User: How does this starting minibinder sit on its target, ankyrin repeat-containing protein bda1 from Quercus?

Target, possibly one domain of the protein: MDERMKQAAESGDINALHQLIEEDVNLLDHIDQVPSVQTPLHIAASVGHILFATSMMILKPSFTRKLNLDGLSPIHLALQNRHIELVHQLLHIDGDLVRVKGNGCITPLHYVVATGDQHIDLLDKFLLVCPDSITDVTVRDETALHIALKNDQLKAFRFLLGWLGILLTIIPGSRLVEYISFSSRLEKSQASA

Starting design: KLSPKLWKILSKEIRILIALLKSPKKSKKSKGKSKEIKDPLKKILESLLELLEDEKPIKKENQ

Here is the predicted structure of the unmutated complex.
Amino acid sequence: MDERMKQAAESGDINALHQLIEEDVNLLDHIDQVPSVQTPLHIAASVGHILFATSMMILKPSFTRKLNLDGLSPIHLALQNRHIELVHQLLHIDGDLVRVKGNGCITPLHYVVATGDQHIDLLDKFLLVCPDSITDVTVRDETALHIALKNDQLKAFRFLLGWLGILLTIIPGSRLVEYISFSSRLEKSQASA
Amino acid sequence: KLSPKLWKILSKEIRILIALLKSPKKSKKSKGKSKEIKDPLKKILESLLELLEDEKPIKKENQ
Repeated sequence: MDERMKQAAESGDINALHQLIEEDVNLLDHIDQVPSVQTPLHIAASVGHILFATSMMILKPSFTRKLNLDGLSPIHLALQNRHIELVHQLLHIDGDLVRVKGNGCITPLHYVVATGDQHIDLLDKFLLVCPDSITDVTVRDETALHIALKNDQLKAFRFLLGWLGILLTIIPGSRLVEYISFSSRLEKSQASA
Repeated sequence: KLSPKLWKILSKEIRILIALLKSPKKSKKSKGKSKEIKDPLKKILESLLELLEDEKPIKKENQ
């Protein structure tokens, strides 16, 4: 990758980005052709440059799902470096990024649970944007619920289990009465803990 | 590392969810779609229950 592009992404310099693309209209396409590469989006996501990252995502959407040499996508890097506002902006543009698979088929939902800070608000946002992510499994055949339980993330586990109960109420054949009864029993269990 | 109390609570919660997935068989209207969603969810819940059983706290009995 061009050293000037690397420096632009590290500094969040959008003017430099546009100048480089004007010089070589195929620059991003050439970067896209390299498998398992750190792209400018990975760099910006790691550093936390929101505007550079969202501009890059619009210009080259395919970068959002590329894995670097460590097996991390841009949203995984944003999570790793705790750039939570950037994560929200990426999901605002493409909500399906909640289901993007890093190495080991680790999605953002799996990643947040595995790192242990029990970011309930972030888990809620992920599931609001993409409820099906609760069923995603890693190469070990584990959902986020399995990971939360194995790692003693009991607050996250009970939150995710409650979300699974909500998902059950939208399954055809489910009724509001069944959901209300489930919610009441789950609330009692959490209160007695 | 689960206390016996918490283990019981979590086991009960998971079993309640499994029971909710055993809804009446005779709904014809959404048979195929309902089965596609319920079967993966049921497998997840059963696998969680198995994981929880492996974590069951051992109560010492008087020897």

Model: All structures and outcomes here are computed predictions, not measurements. Residues numbered up to 63 are the binder's, and higher numbers are the target's.

The binder lays two helices across a largely hydrophobic surface. On its first helix, L10, I14, L17 and L21 cover target F157, R158, L161 and L168, while E13 forms a salt bridge with R158. On its third, L41, I44, L45, L48, L51 and L52 line a patch that includes T135, L145, L149 and L164, and S47 hydrogen-bonds to H146. Each design is made from the best so far, called the parent.

User: What happens with S to R at position 30 and L to M at position 45?

Model: S30 has no lasting target contact, and L45 rests on L164. The design ranks worse than the parent. M45 reaches both L164 and L168 while R30 stays free, so the contacts don't explain the drop.

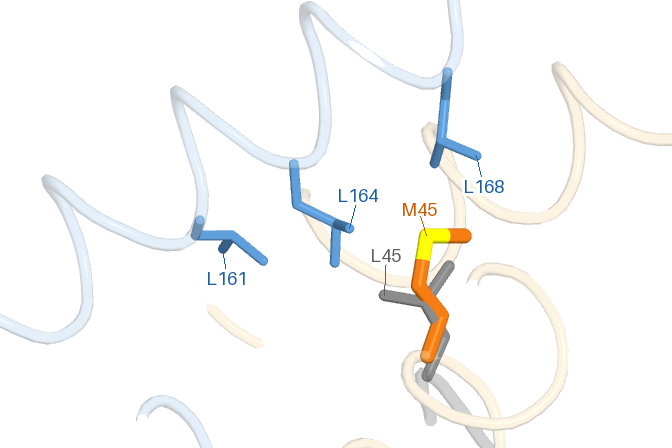
L to M at position 45 near target L161, L164 and L168, with the old side chain gray, the new one orange and target residues blue. These views use one predicted model apiece and draw its polar contacts as dashes; the text goes by what most predictions agree on, which may be fewer bonds.

User: And I to F at position 37 with L to A at position 48?

Model: I37 grazes P172, and L48 sits against L145 and H146. This scores far below the parent, with no reliable placement on the target. Alanine probably leaves a hollow where leucine fits, though neither mutation is tested alone.

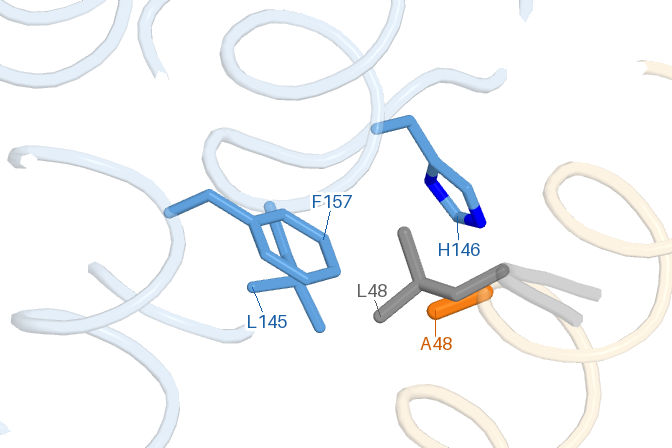
L to A at position 48, beside target L145, H146 and F157.

User: What about L to H at position 21 and L to T at position 45?

Model: These leucines touch L168 and L164, respectively. The pair ranks far worse, and no convincing complex emerges. More polar side chains likely make poor partners for the target's leucines.

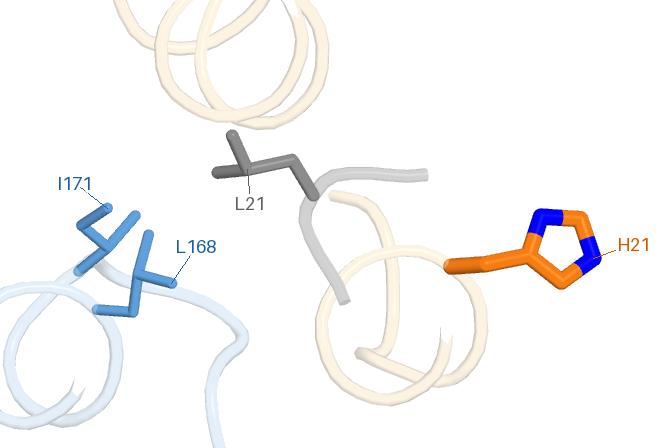
L to H at position 21, overlaid on the parent's pose near target L168 and I171.

User: How do L to E at position 10 and I to H at position 44 fare?

Model: L10 lies on F157 and R158, and I44 on T135 and T143. The result falls far below the parent, its pose uncertain. Burying a charge against phenylalanine may be costly even with arginine nearby, and histidine's ring may fit poorly.

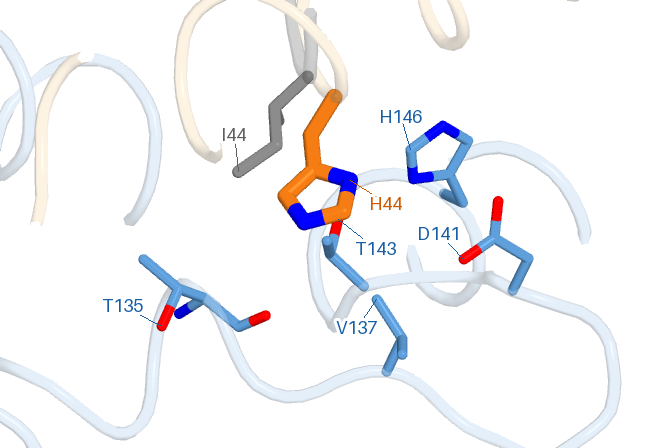
I to H at position 44, among target T135, D141, T143 and H146.

User: Take I to V at position 16, S to V at position 30 and L to A at position 45.

Model: Of these, only L45 holds a steady contact, with L164. The design ranks far worse and cannot be placed with confidence. Losing leucine's hydrophobic bulk is the likeliest cause.

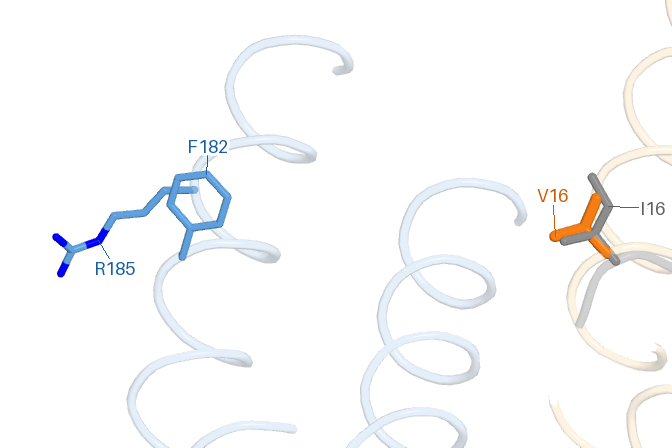
I to V at position 16, near target F182 and R185.

User: What about L to I at both positions 2 and 10?

Model: L2, in a loop, touches L154, and L10 meets F157 and R158. This scores about level with the parent, which is kept. Both isoleucines retain those partners, suggesting some tolerance for a different hydrophobic shape.

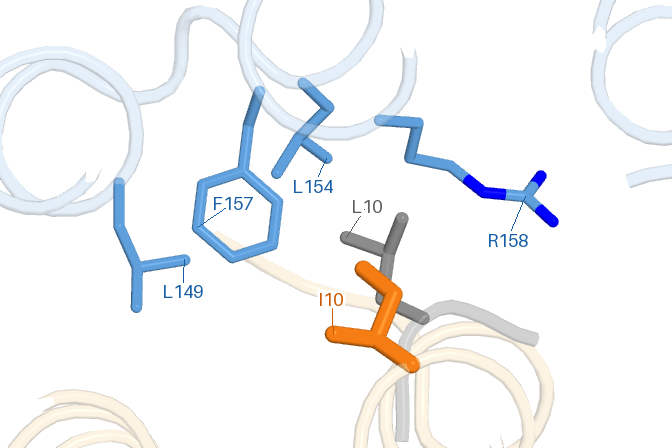
L to I at position 10, with target L154, F157 and R158.

User: And I to V at position 16, S to D at position 34 and L to I at position 52?

Model: I16 and S34 have no stable target partner, while L52 leans on L149. The design ranks worse. I52 still meets L149 and the others gain nothing, leaving the cause unclear.

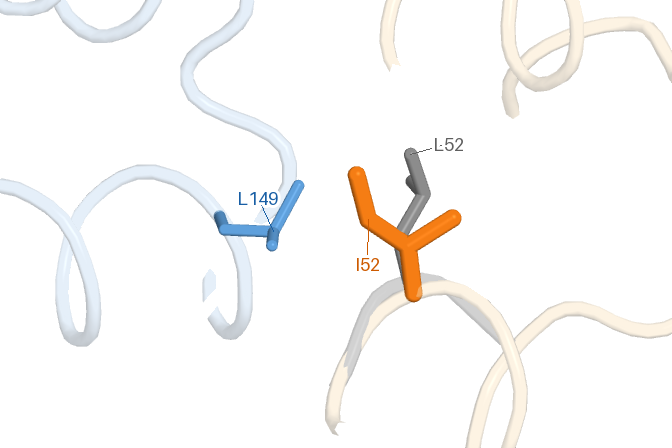
L to I at position 52, beside target L149.

User: What comes of S to V at position 30, I to F at position 37 and I to T at position 44?

Model: S30 is free of the target, I37 skims P172, and I44 contacts T135 and T143. This scores above the parent and replaces it, carrying all three mutations forward.

The binder shifts. F37 nestles against D132, I134, T135 and L167, and T44 meets T143, L145 and H146, while V30 makes no steady contact. K43 gains a salt bridge with D141, P40 reaches T135 and L17 reaches L164, although L45 leaves L164 and L51 leaves H146. The aromatic ring plausibly fills a patch that isoleucine misses, but its share of the gain isn't isolated.

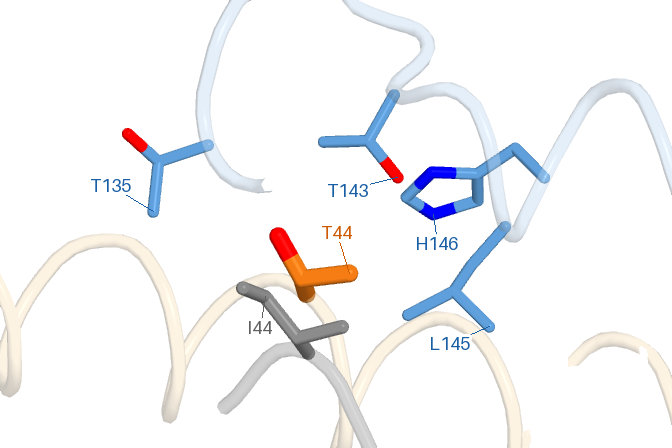
I to T at position 44, among target T135, T143, L145 and H146.

User: How about I to A at position 9, I to N at position 14 and E to S at position 53?

Model: I9 brushes R158, I14 presses on L161, and E53 has no regular partner. The design ranks far worse than the new parent, without a dependable pose. Asparagine's polar amide probably suits L161 badly.

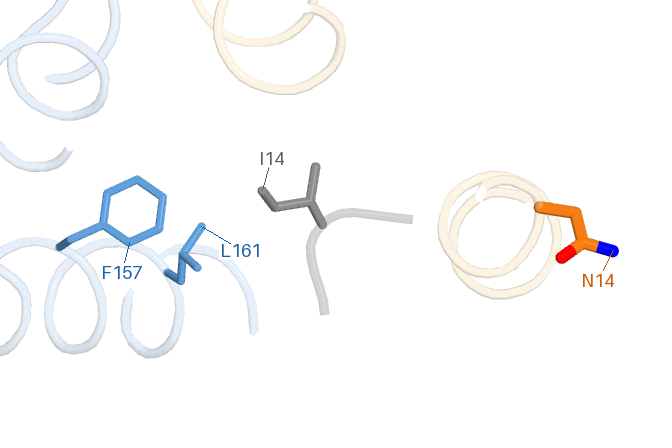
I to N at position 14, overlaid on the parent's pose near target F157 and L161.

User: Consider L to I at position 17, F to Y at position 37 and S to Y at position 47.

Model: L17 touches L164, F37 occupies the patch around I134, and S47 hydrogen-bonds to H146. This scores far below the parent, and its placement is unresolved. Either tyrosine could crowd its site, or isoleucine's branching could disturb the packing.

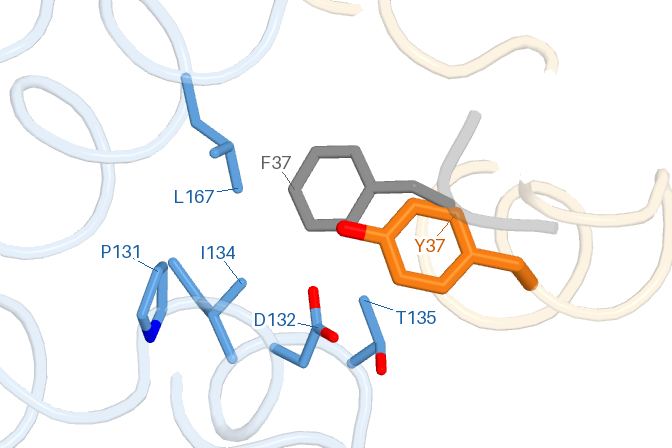
F to Y at position 37, beside target D132, I134, T135 and L167.

User: What of I to V at position 16, P to D at position 40 and L to Y at position 41?

Model: I16 lacks a steady contact, P40 rests on T135, and L41 on L164. The combination ranks far worse, giving no trustworthy pose. Tyrosine may be too bulky beside L164, though aspartate's charge could also matter.

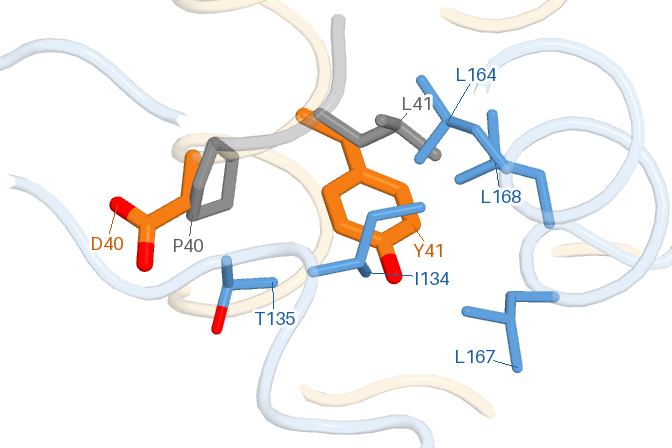
L to Y at position 41 and P to D at position 40, near target T135, L164 and L168.

User: And I to A at positions 9 and 16, with L to I at position 52?

Model: I9 just reaches R158, I16 has no firm partner, and L52 touches L149. The design scores below the parent. I52 keeps L149, neither alanine engages the target, and T44 loses L145. Both designs with I52 fall back, perhaps because isoleucine suits a helix less well than leucine, but both carry other mutations.

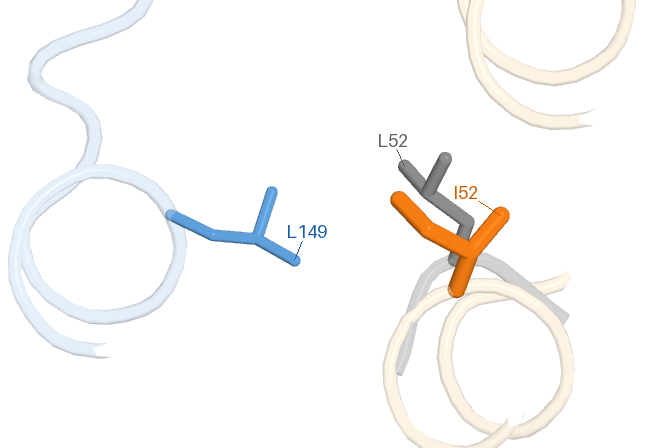
L to I at position 52, next to target L149.

User: What about L to I at position 2 with S to D at position 34?

Model: Both sit in loops, L2 against L154 and S34 without a lasting contact. This ranks worse, though those contacts are unchanged. Since I2 appears earlier in a level result, suspicion leans toward aspartate, with no evident mechanism.

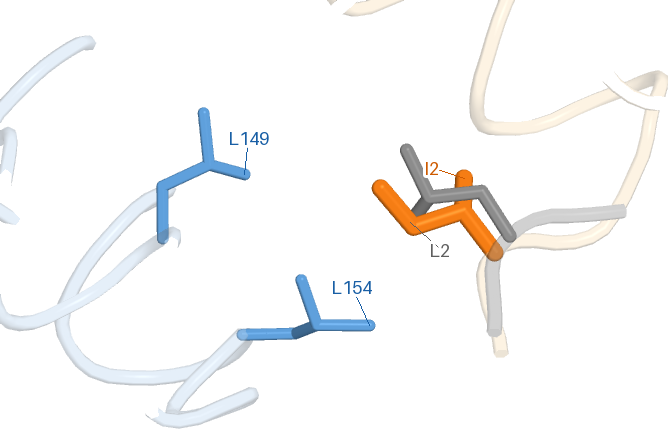
L to I at position 2, near target L149 and L154.

User: How do K to V at position 38 and P to K at position 40 fare?

Model: K38 has no steady target partner, and P40 lies on T135. The design ranks better and becomes the parent, with both mutations kept. K40 still meets T135, V38 stays free, and T44 loses L145, so the contacts offer little explanation. Replacing proline, which cannot donate a backbone hydrogen bond, may steady the third helix.

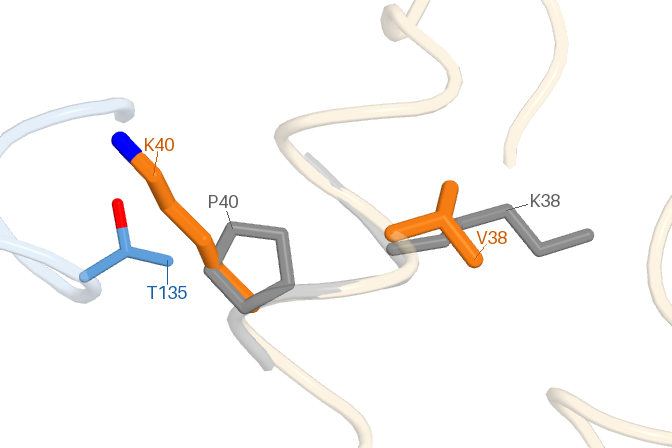
P to K at position 40 and K to V at position 38, with target T135.

User: What happens with L to I at positions 2, 10 and 41?

Model: L2 touches L154, L10 touches F157 and R158, and L41 touches L164. This scores below the parent. I2 keeps its partner, I10 loses R158, and I41 adds T135, while L17 comes off L164 and L168. The first two mutations are neutral together in an earlier parent, so I41 may be unsettling the packing.

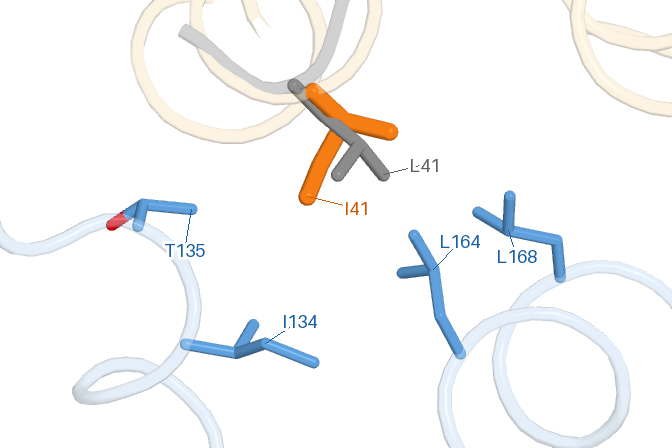
L to I at position 41, among target I134, T135, L164 and L168.

User: And L to V at position 17 with L to I at position 41?

Model: In this parent L17 spans L164, L168 and F182, and L41 also meets L164. The design ranks far worse. V17 touches only L161, I41 meets T135 and L164, and K43 loses its salt bridge with D141. New contacts form, L6 with L154, I14 with F157 and L20 with T169, but apparently cannot make up for leucine's lost reach and the broken bridge.

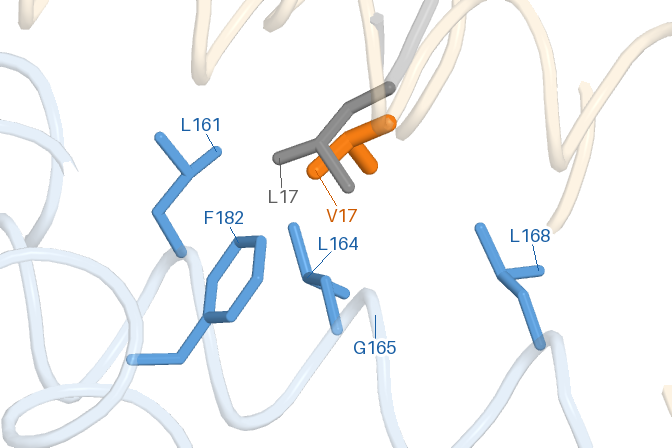
L to V at position 17, near target L161, L164, L168 and F182.

User: What about L to I at position 2, L to V at position 17 and E to A at position 61?

Model: L2 rests on L154, L17 bridges L164, L168 and F182, and E61 has no stable contact. The result scores below the parent. The binder shifts, leaving V17 on L164 alone, I2 grazing L149 and A61 free, while I14 gains F157. Again, valine seems too short.

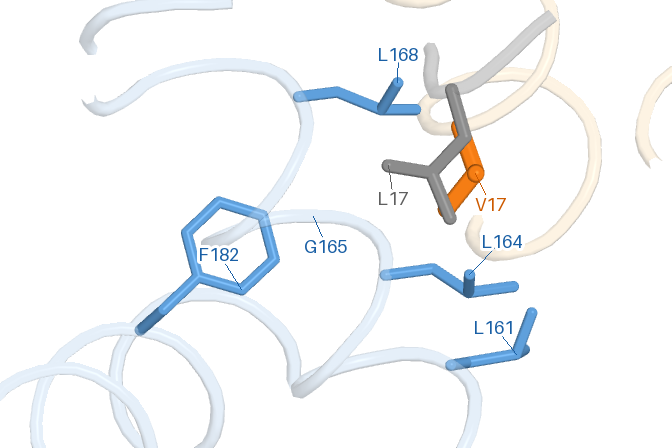
L to V at position 17, facing target L164, L168 and F182.

User: Which design comes out best, and what does this target want?

Model: The design carrying V30, F37, V38, K40 and T44 ranks far better than the start, with a confidently predicted interface: KLSPKLWKILSKEIRILIALLKSPKKSKKVKGKSKEFVDKLKKTLESLLELLEDEKPIKKENQ

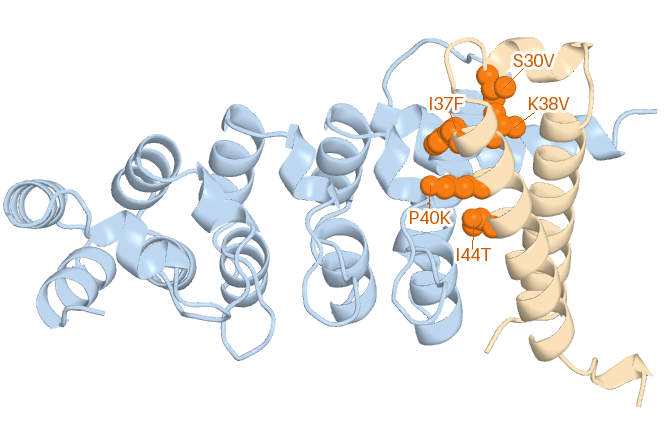
The whole final complex, with the target pale blue, the binder pale orange and side chains that differ from the start as orange spheres.

The predictions favor a broad hydrophobic face across two helices. On the first, L10 and I14 cover target F157 and L161, while L17 and L21 cover the area around L168. On the third, leucines at 41, 48, 51 and 52 serve L164, L145 and L149. Leucine also looks preferable at 45, though it has no steady contact in the final model.

Beside that face, they favor phenylalanine at 37 against I134 and L167, together with a small threonine at 44, and lysine over proline at 40, together with valine at 38. Polar links complete the modelled interface: E13 to target S183, K43 to D141 and S47 to H146.

Because mutations come in groups, individual preferences remain inferences. The predictions disfavor polar or much smaller residues on the hydrophobic face, tyrosines at 37, 41 or 47, and side chains that branch close to the backbone in place of leucine at 17, 41 or 52.